The target was a bacterial transcriptional regulator of the TetR family.

Target sequence: MTFQRARSEEQREVRRQAILDTAAAMLAELPVAEISLNELSRRIGLAKSNVLRYFETREAVLLELLNRFLREWLAAIAEELGDPAPDAPAQERAARLAEVLSRSLADRPVLCDLFGAQGSVLEQNVSAEVIARHKRASLATLADATALVRGHVPELGGSAEAYCLQVLVLAGALSAYVPPPASLLAAYRADPTIPVLHAHGSPETTTLHDLLGGAIAMTTTGALPRP

Starting minibinder: MSSEEADEIVRELREEFREAKRMLEESRRSGSSSSAVLRSIIAKGLAVNNRALYVVKESGNSDASDLYNEVLEFLKSIVF

Here is the predicted structure of the unmutated complex.
């Protein structure tokens, strides 16, 4: 590789990351559905044709961001968990793991939304090459998450990978229910006979952490060996 | 759980798994990839996987363990 070719590839990667950073900032303020290459181009100050040199579609951008957010989440939970605590009882270690997973995912609603939308994103408007790259990256992240989880709760054993998969699926599925839309809240107010489920008070105050905490705790209990 | 009970449950679970696989194949052939269809396939796969794990825990049935791993690989191919 020549010096000029290596430098050109570095400059291309810098521009690519700048596009991703802008898209990530947009997702902090806009729903996933409102992200478009037109809006991204406008915010970056580049023509859409220039953005297309890096990403074939908005879905390709979203898949790359999903992988980035998954790796960031994994790094954050690894740091929070720290070293395994083999002297603590298995139930205590599993409960701490469940709380770390619940809180970390609840603090990342964009990750949860992207994960929940992944199927429709993966099958829409992206090349097989983009899908394969995404799948390899996300499966590598799942393998690393599995190893991390098994290191802290070896009692999960052969269930650890399915456990991690189910935790992420739950996060993606439950993110769609919070915050409840205003129309749903209005329906509850108009008809008090409709049963309302909530973790800690009213449907207006139910958080993603409330929903995930319960669901992941139950999943964790189910994945552990019977006493 | 008796060996016969475990075998019967696993047989039922394998049929449900075959149905989930057929649903995915049909979705891909038709070009229909709605998120509702994919969520239904994932939910079915998760239900089979959880029931297979229950049979493993209650009986140690080796076919249940094999099914559990097969369904896990199927779910990974869809979810990830």
């Amino acid at each position: 590789m020549t010096f000029q070719r290596a430098r050109s590839e570095e400059q291309r990667e810098v521009r690519r990351q700048a596009i991703l950073d802008t898209a990530a900032a947009m997702l902090a303020e806009l729903p996933v559905a409102e992200i478009s290459l037109n809006e991204l181009s406008r915010r970056i100050g580049l023509a859409k044709s220039n953005v297309l040199r890096y990403f074939e579609t908005r879905e390709a951008v979203l898949l790359e961001l999903l992988n980035r957010f998954l790796r960031e989440w994994l790094a954050a939970i690894a740091e929070e968990l720290g070293d395994p605590a083999p002297d603590a009882p298995a139930q205590e270690r599993a409960a701490r793991l469940a709380e770390v997973l619940s809180r970390s995912l609840a603090d990342r609603p964009v990750l949860c939304d992207l994960f929940g939308a992944q199927g429709s994103v993966l099958e829409q408007n992206v090349s097989a090459e983009v899908i394969a790259r995404h799948k390899r990256a996300s499966l590598a992240t799942l393998a690393d998450a599995t190893a991390l989880v098994r290191g802290h709760v070896p009692e999960l054993g052969g269930s650890a990978e399915a456990y991690c998969l189910q935790v992420l699926v739950l996060a993606g599925a439950l993110s769609a229910y919070v915050p409840p839309p205003a129309s749903l809240l209005a329906a509850y107010r108009a008809d008090p006979t409709i049963p309302v489920l909530h973790a800690h008070g009213s449907p207006e105050t139910t958080t993603l952490h409330d929903l995930l905490g319960g669901a992941i705790a139950m999943t964790t209990t189910g994945a552990l060996p019977r006493p | 759980m008796s060996s016969e009970e475990a075998d019967e449950i696993v047989r039922e679970l394998r049929e449900e798994f075959r149905e989930a696989k057929r649903m995915l194949e049909e979705s891909r052939r038709s070009g229909s990839s709605s998120s509702a269809v994919l969520r239904s396939i994932i939910a079915k796969g998760l239900a089979v996987n959880n029931r297979a794990l229950y049979v493993v825990k209650e009986s140690g049935n080796s076919d249940a363990s094999d099914l559990y791993n097969e369904v896990l690989e199927f779910l990974k191919s869809i979810v990830f």

All structures and outcomes here were computed, and none was measured in the lab.

## Mutant 1: S33N and L46H

Against the starting design, S33N with L46H likely lost heavily on binding. The binder's loop residue Ser33 had rested against target Glu123, and Leu46, on its second helix, against target Gln166 and Val169. A polar histidine ring may have suited that partly hydrophobic patch poorly, but the mutant could not be placed reliably. The starting sequence remained the working design.

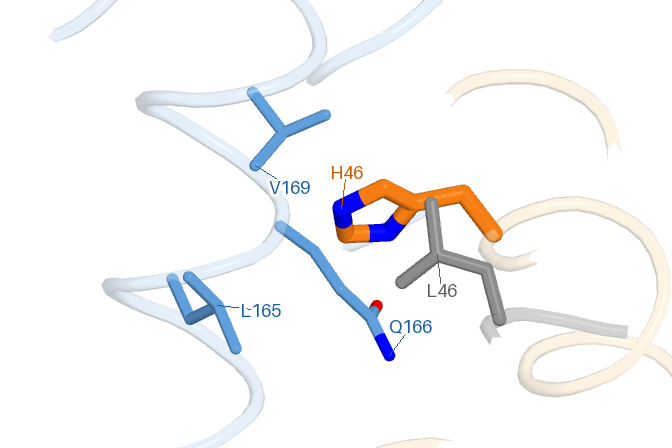
L46H near target Leu165, Gln166 and Val169, with the old side chain gray, the new one orange and target residues blue. Each close-up shows one of several predicted models, with close polar atoms joined by dashes; a bond that most other predictions lack is treated as absent in the text.

## Mutant 2: L72I and K76L

The mutant carrying L72I and K76L was predicted to be a much weaker binder, with no dependable pose. On the binder's third helix, Leu72 had packed against target Glu161 and Ala162. Binder Lys76 had done two jobs, lying against target Leu139, Leu142 and Leu165 while forming a salt bridge with Glu161. Leucine offers hydrocarbon but no charge, a plausible cost, though the branched isoleucine could also have contributed.

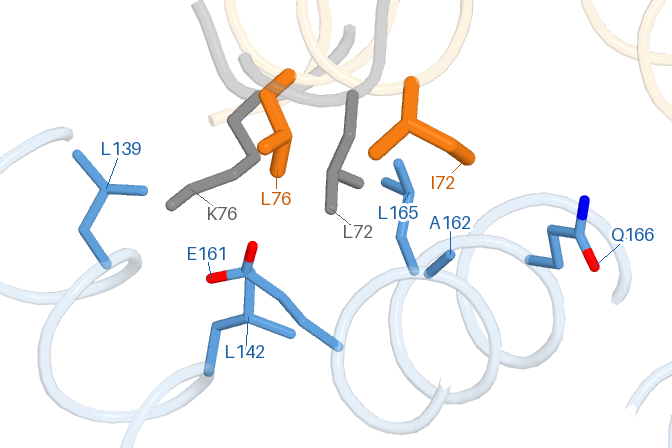
K76L and L72I beside target Leu139, Leu142, Glu161, Ala162 and Leu165.

## Mutant 3: K57T and L75V

With K57T and L75V, the modelled interaction was undermined. Binder Lys57 had hydrogen-bonded to the backbone of target Gly222 and Leu224, and binder Leu75 had leaned on target Leu165. Both replacements shortened the side chain and may have left those partners out of reach, although the mutant's position was too uncertain to tell.

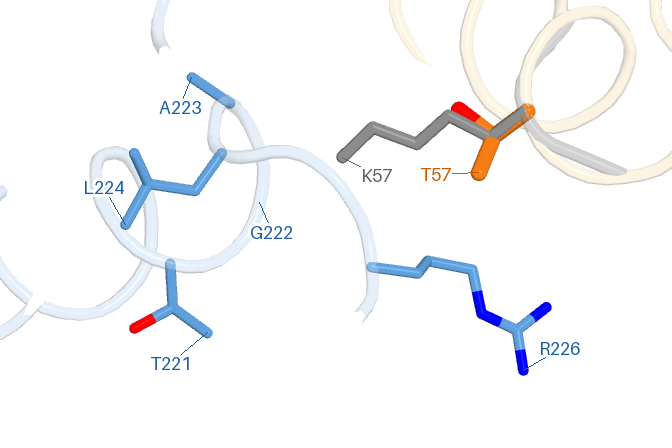
K57T, laid onto the earlier design's pose, near target Gly222, Ala223 and Leu224.

## Mutant 4: E58Q and V79G

Introducing E58Q and V79G gave far looser predicted binding and no trustworthy placement. Binder Glu58 had formed a salt bridge with target Arg226, which neutral glutamine cannot do. Binder Val79 had packed against target Phe115 and Val169, with a backbone hydrogen bond to Gln118. Either the missing charge or glycine's flexibility at the helix end could have been responsible.

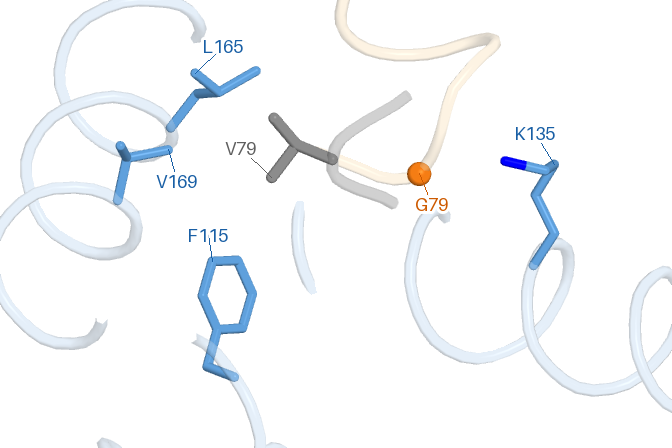
V79G, superimposed on the earlier pose, with target Phe115, Lys135, Leu165 and Val169.

## Mutant 5: L53F and F80N

In silico, L53F with F80N looked like a severe downgrade. Binder Leu53 had only grazed target Ser159 and Gly222. The binder's terminal Phe80, however, had nestled among target Phe115, Ser138, Leu139, Leu142, Leu165 and Leu168, with a backbone hydrogen bond to Lys135. No convincing complex emerged, and a small polar asparagine in that oily pocket seemed the likelier cause.

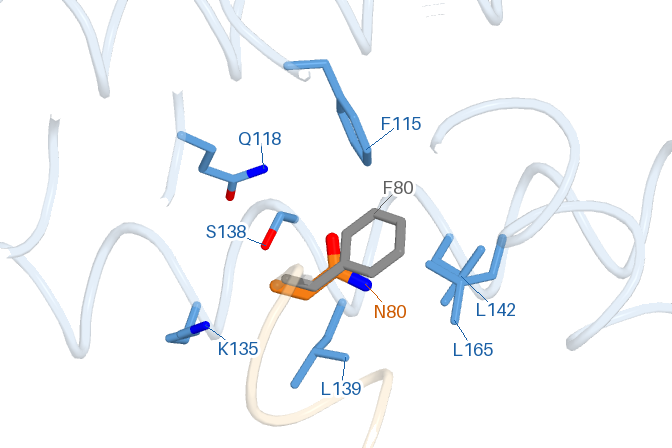
F80N among target Phe115, Ser138, Leu139, Leu142 and Leu165.

## Mutant 6: L72E and F80D

Against the working design, L72E with F80D likely lost by a wide margin, and its docking was unresolved. In the old arrangement, binder Glu72 would have faced the like charge of target Glu161, while Asp80 would have brought a carboxylate to the hydrophobic pocket. Either could have been costly.

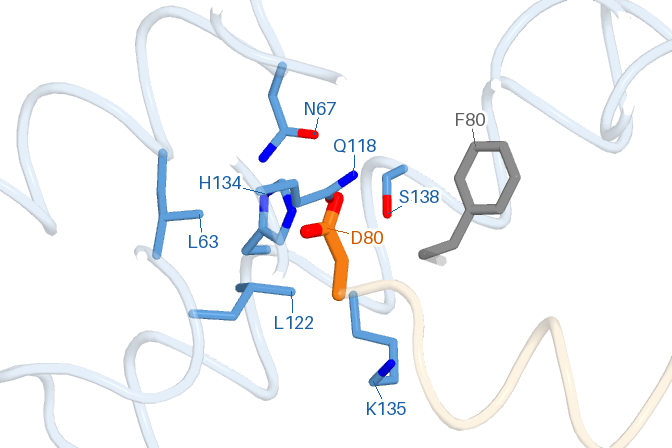
F80D, laid onto the earlier pose, near target Gln118, His134, Lys135 and Ser138.

## Mutant 7: S33H and L46Y

The S33H and L46Y mutant came out as a far weaker binder in the prediction. Whether the old contacts with target Glu123, Gln166 and Val169 survived was unclear, since no pose was reliable. As in mutant 1, a ring had replaced binder Leu46, hinting that this site disliked rigid bulk, but position 33 had changed both times too.

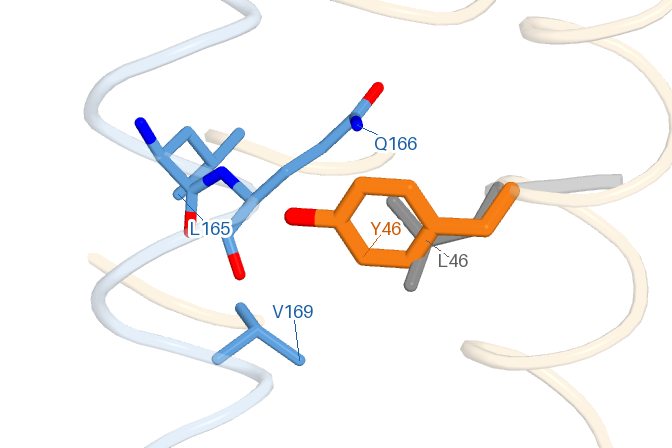
L46Y beside target Leu165, Gln166 and Val169.

## Mutant 8: L46A and K57I

Under L46A and K57I, the computed interaction was badly undermined, leaving the binder's placement in doubt. Alanine at binder position 46 offered little to pack against target Val169. Isoleucine at 57 had no amine to donate to the backbone of target Gly222 and Leu224. Both losses were chemically plausible explanations.

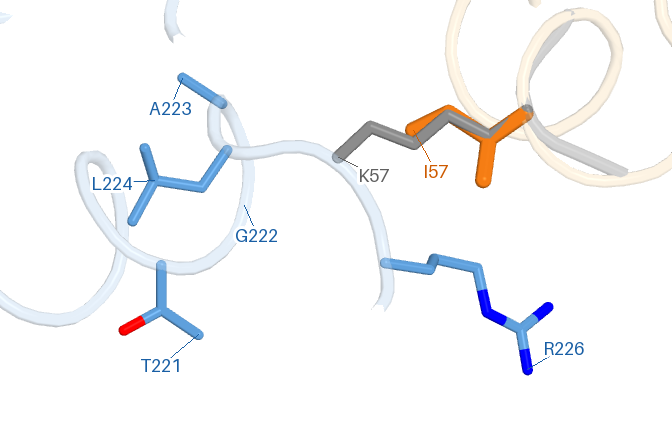
K57I, superimposed on the earlier pose, near target Gly222, Ala223 and Leu224.

## Mutant 9: S33E and I42V

Introducing S33E and I42V left predicted binding about steady. Binder Glu33 gave up serine's packing against target Glu123, perhaps through charge repulsion, and merely brushed Ser120 and Gln124. Binder Val42 skimmed target Val169, as isoleucine had. Both positions seemed tolerant of these replacements, but neither was kept.

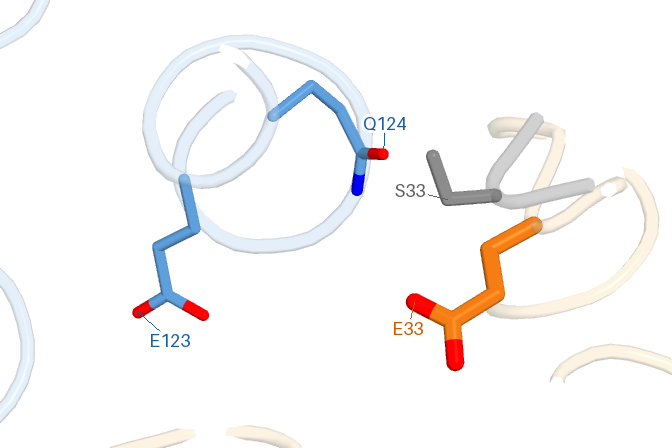
S33E near target Glu123 and Gln124.

## Mutant 10: L38Q and L72D

Checked computationally, L38Q with L72D looked like a downgrade. Binder Leu38 had packed against target Gly119 and Glu123, and glutamine made that surface more polar. Aspartate at binder position 72 again put an acid where leucine had met target Glu161. Without a credible pose, neither explanation could be confirmed.

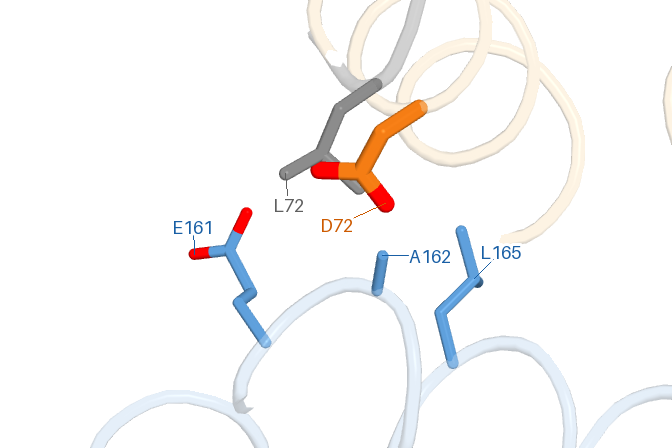
L72D beside target Glu161, Ala162 and Leu165.

## Mutant 11: S33R and N49L

Against the working design, S33R with N49L likely won on binding. Binder Arg33 formed a salt bridge with target Glu123 and packed against Gln124, a natural use of a long, positive side chain. Binder Leu49, like the asparagine before it, made only glancing contact with target Ala162 and Gln166.

Elsewhere, binder Leu53 settled against target Ser159 and binder Lys57 added a hydrogen bond to the backbone of target Ala223, while binder Leu75 eased off target Leu165. The gain could not be assigned to one replacement, and both entered the working design.

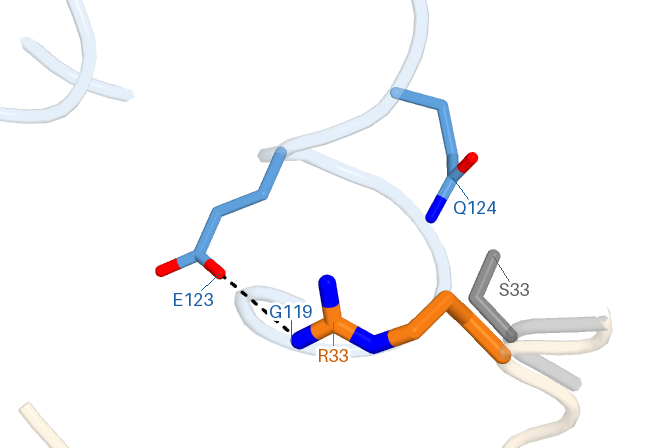
S33R with target Gly119, Glu123 and Gln124.

## Mutant 12: L72I and L75Q

Built from the new working design, the L72I and L75Q mutant was predicted to be much the weaker binder. Binder Ile72 kept target Ala162 but lost Glu161. Binder Gln75 actually packed against target Leu165 more than leucine had, though this set a polar amide against hydrocarbon. Isoleucine's branching may also have suited the helix poorly. These modest contact changes did not fully explain so large a drop.

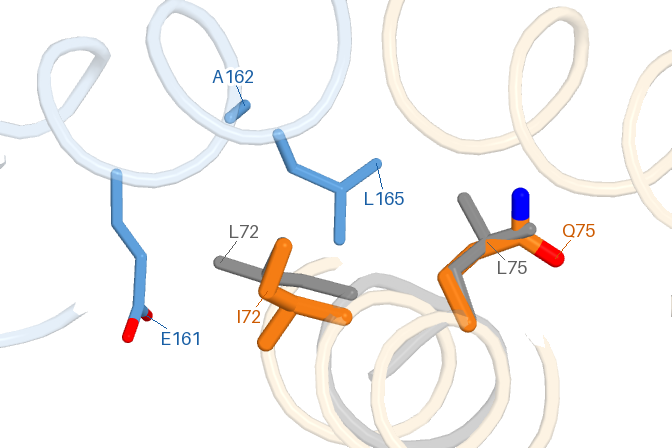
L72I and L75Q facing target Glu161, Ala162 and Leu165.

## Mutant 13: S35A and L46M

With S35A and L46M, the predicted interaction was reinforced. Binder Leu46 had by now been packing only against target Gln166, whereas the longer, flexible methionine also reached Val169. Binder Ala35 grazed target Ser120 just as serine had, and may have helped by favoring the helix. Although binder Leu53 lost its packing against target Ser159, the pair was carried forward.

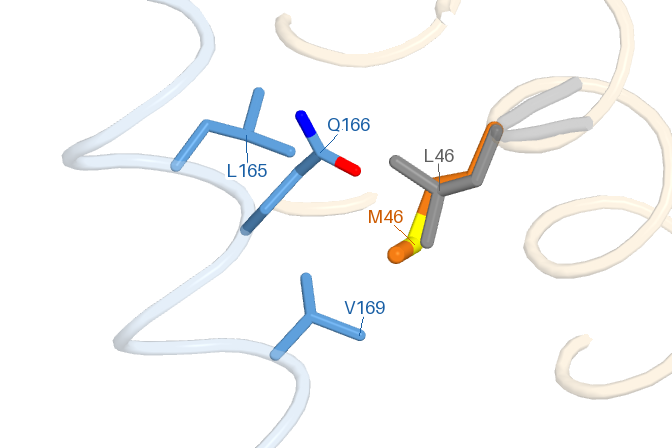
L46M against target Leu165, Gln166 and Val169.

## Mutant 14: I78T and F80Y

Introducing I78T and F80Y loosened the modelled binding. Binder Thr78 lost isoleucine's faint touch on target Lys135. Binder Tyr80 stayed at the pocket but no longer packed against target Leu142 or Leu168, suggesting that its hydroxyl was poorly accommodated. Binder Val79 gained packing against target Leu165 but lost its hydrogen bond to Gln118, and binder Tyr68 came away from target Ala162. The working design stood.

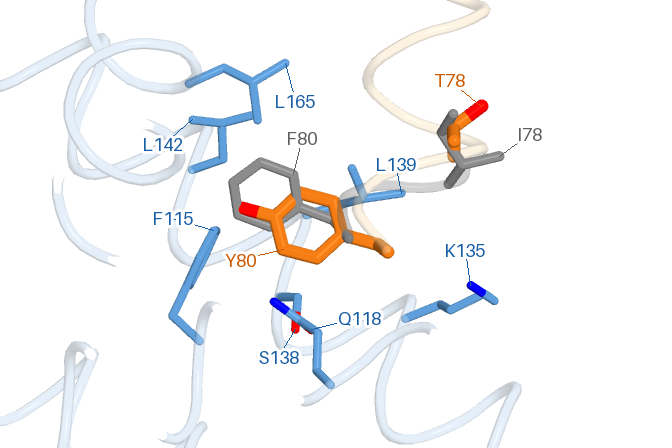
F80Y and I78T near target Phe115, Lys135, Ser138, Leu139, Leu142 and Leu165.

## Mutant 15: M46L and Y68F

In silico, M46L with Y68F looked like a wash. Returning binder position 46 to leucine kept target Gln166 but gave up Val169. Binder Phe68 packed against target Ala162 as tyrosine had, so the hydroxyl seemed dispensable. Either both replacements mattered little or their effects cancelled, and neither was adopted here.

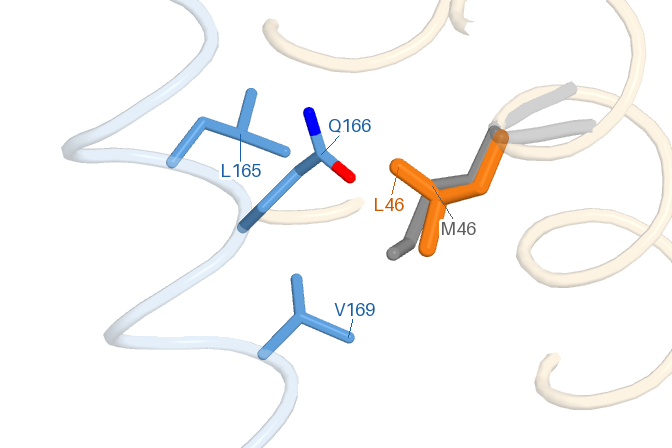
M46L next to target Leu165, Gln166 and Val169.

## Mutant 16: Y68F and V79S

Against the working design, Y68F with V79S likely came out ahead on binding. Binder Phe68 again rested on target Ala162. Binder Ser79 kept the backbone hydrogen bond to target Gln118 but shed valine's packing against Phe115 and Val169, so the contacts did not explain the gain. They did suggest that mutant 4 had suffered from something beyond losing valine's bulk. Both replacements joined the working design.

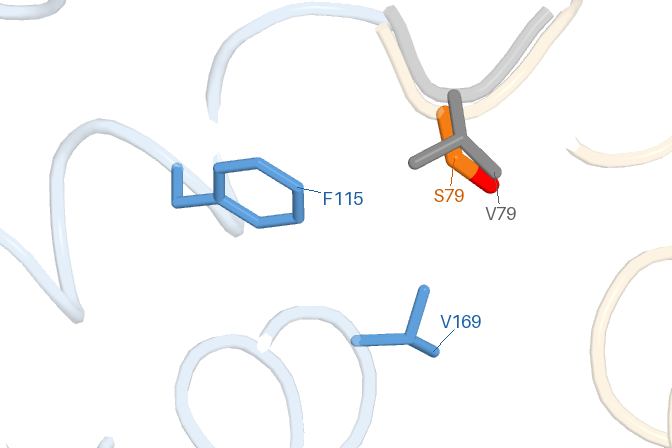
V79S near target Phe115 and Val169.

## Mutant 17: L53Y and F80R

The L53Y and F80R mutant was predicted to bind far more weakly and had no reliable pose. Binder Leu53 had only skirted target Ser159, Gly222 and Ala223, where tyrosine might have been crowded. Arginine at binder position 80 brought a charge to the hydrophobic pocket, which probably suited it no better than aspartate.

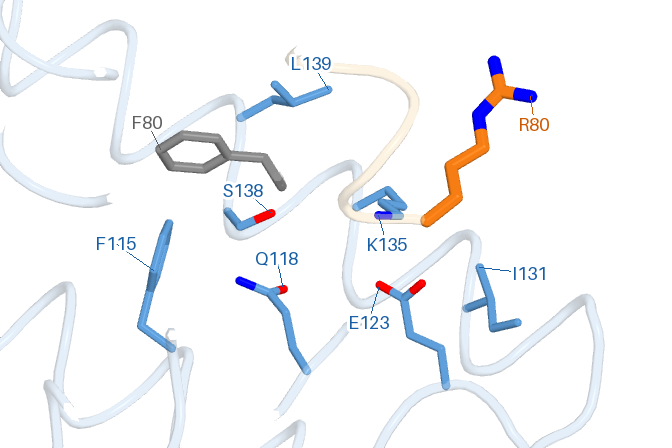
F80R, laid onto the earlier pose, near target Phe115, Gln118, Lys135, Ser138 and Leu139.

## What the target wants

The best design was mutant 16, carrying S33R, S35A, L46M, N49L, Y68F and V79S. Its interface was modelled with confidence, and its predicted binding was far better than at the start.

Final sequence: MSSEEADEIVRELREEFREAKRMLEESRRSGSRSAAVLRSIIAKGMAVLNRALYVVKESGNSDASDLFNEVLEFLKSISF

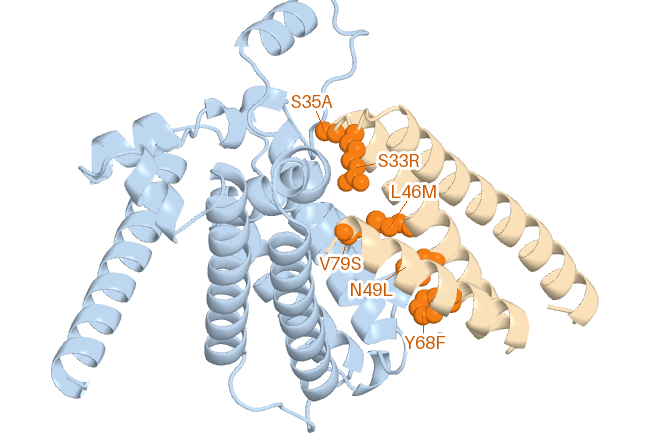
The final complex, with the target pale blue, the binder pale orange and side chains differing from the start as orange spheres.

Because replacements always came in pairs, the preferences at single positions remained inferences. The predictions favored a hydrophobic core: binder Phe80 in the pocket lined by target Phe115, Leu139, Leu142, Leu165 and Leu168, methionine or leucine at binder 46 against target Gln166, and leucines at binder 38, 72 and 75.

Around it, they favored keeping the long charged side chains: binder Lys76 for target Glu161, binder Glu58 for target Arg226, and binder Lys57 for the target backbone from Gly222 to Leu224. Binder Asn50, never varied, hydrogen-bonded to target Gln166. The best design also had phenylalanine at binder 68, serine at 79 and arginine at 33, though that arginine finally packed against target Gln124 without its earlier salt bridge.

The predictions argued against polar or charged side chains at binder 80, even tyrosine, and against acids or isoleucine at 72. Mutants with rings or alanine at 46, aromatics at 53, or shorter neutral residues in place of either interface lysine also fared poorly.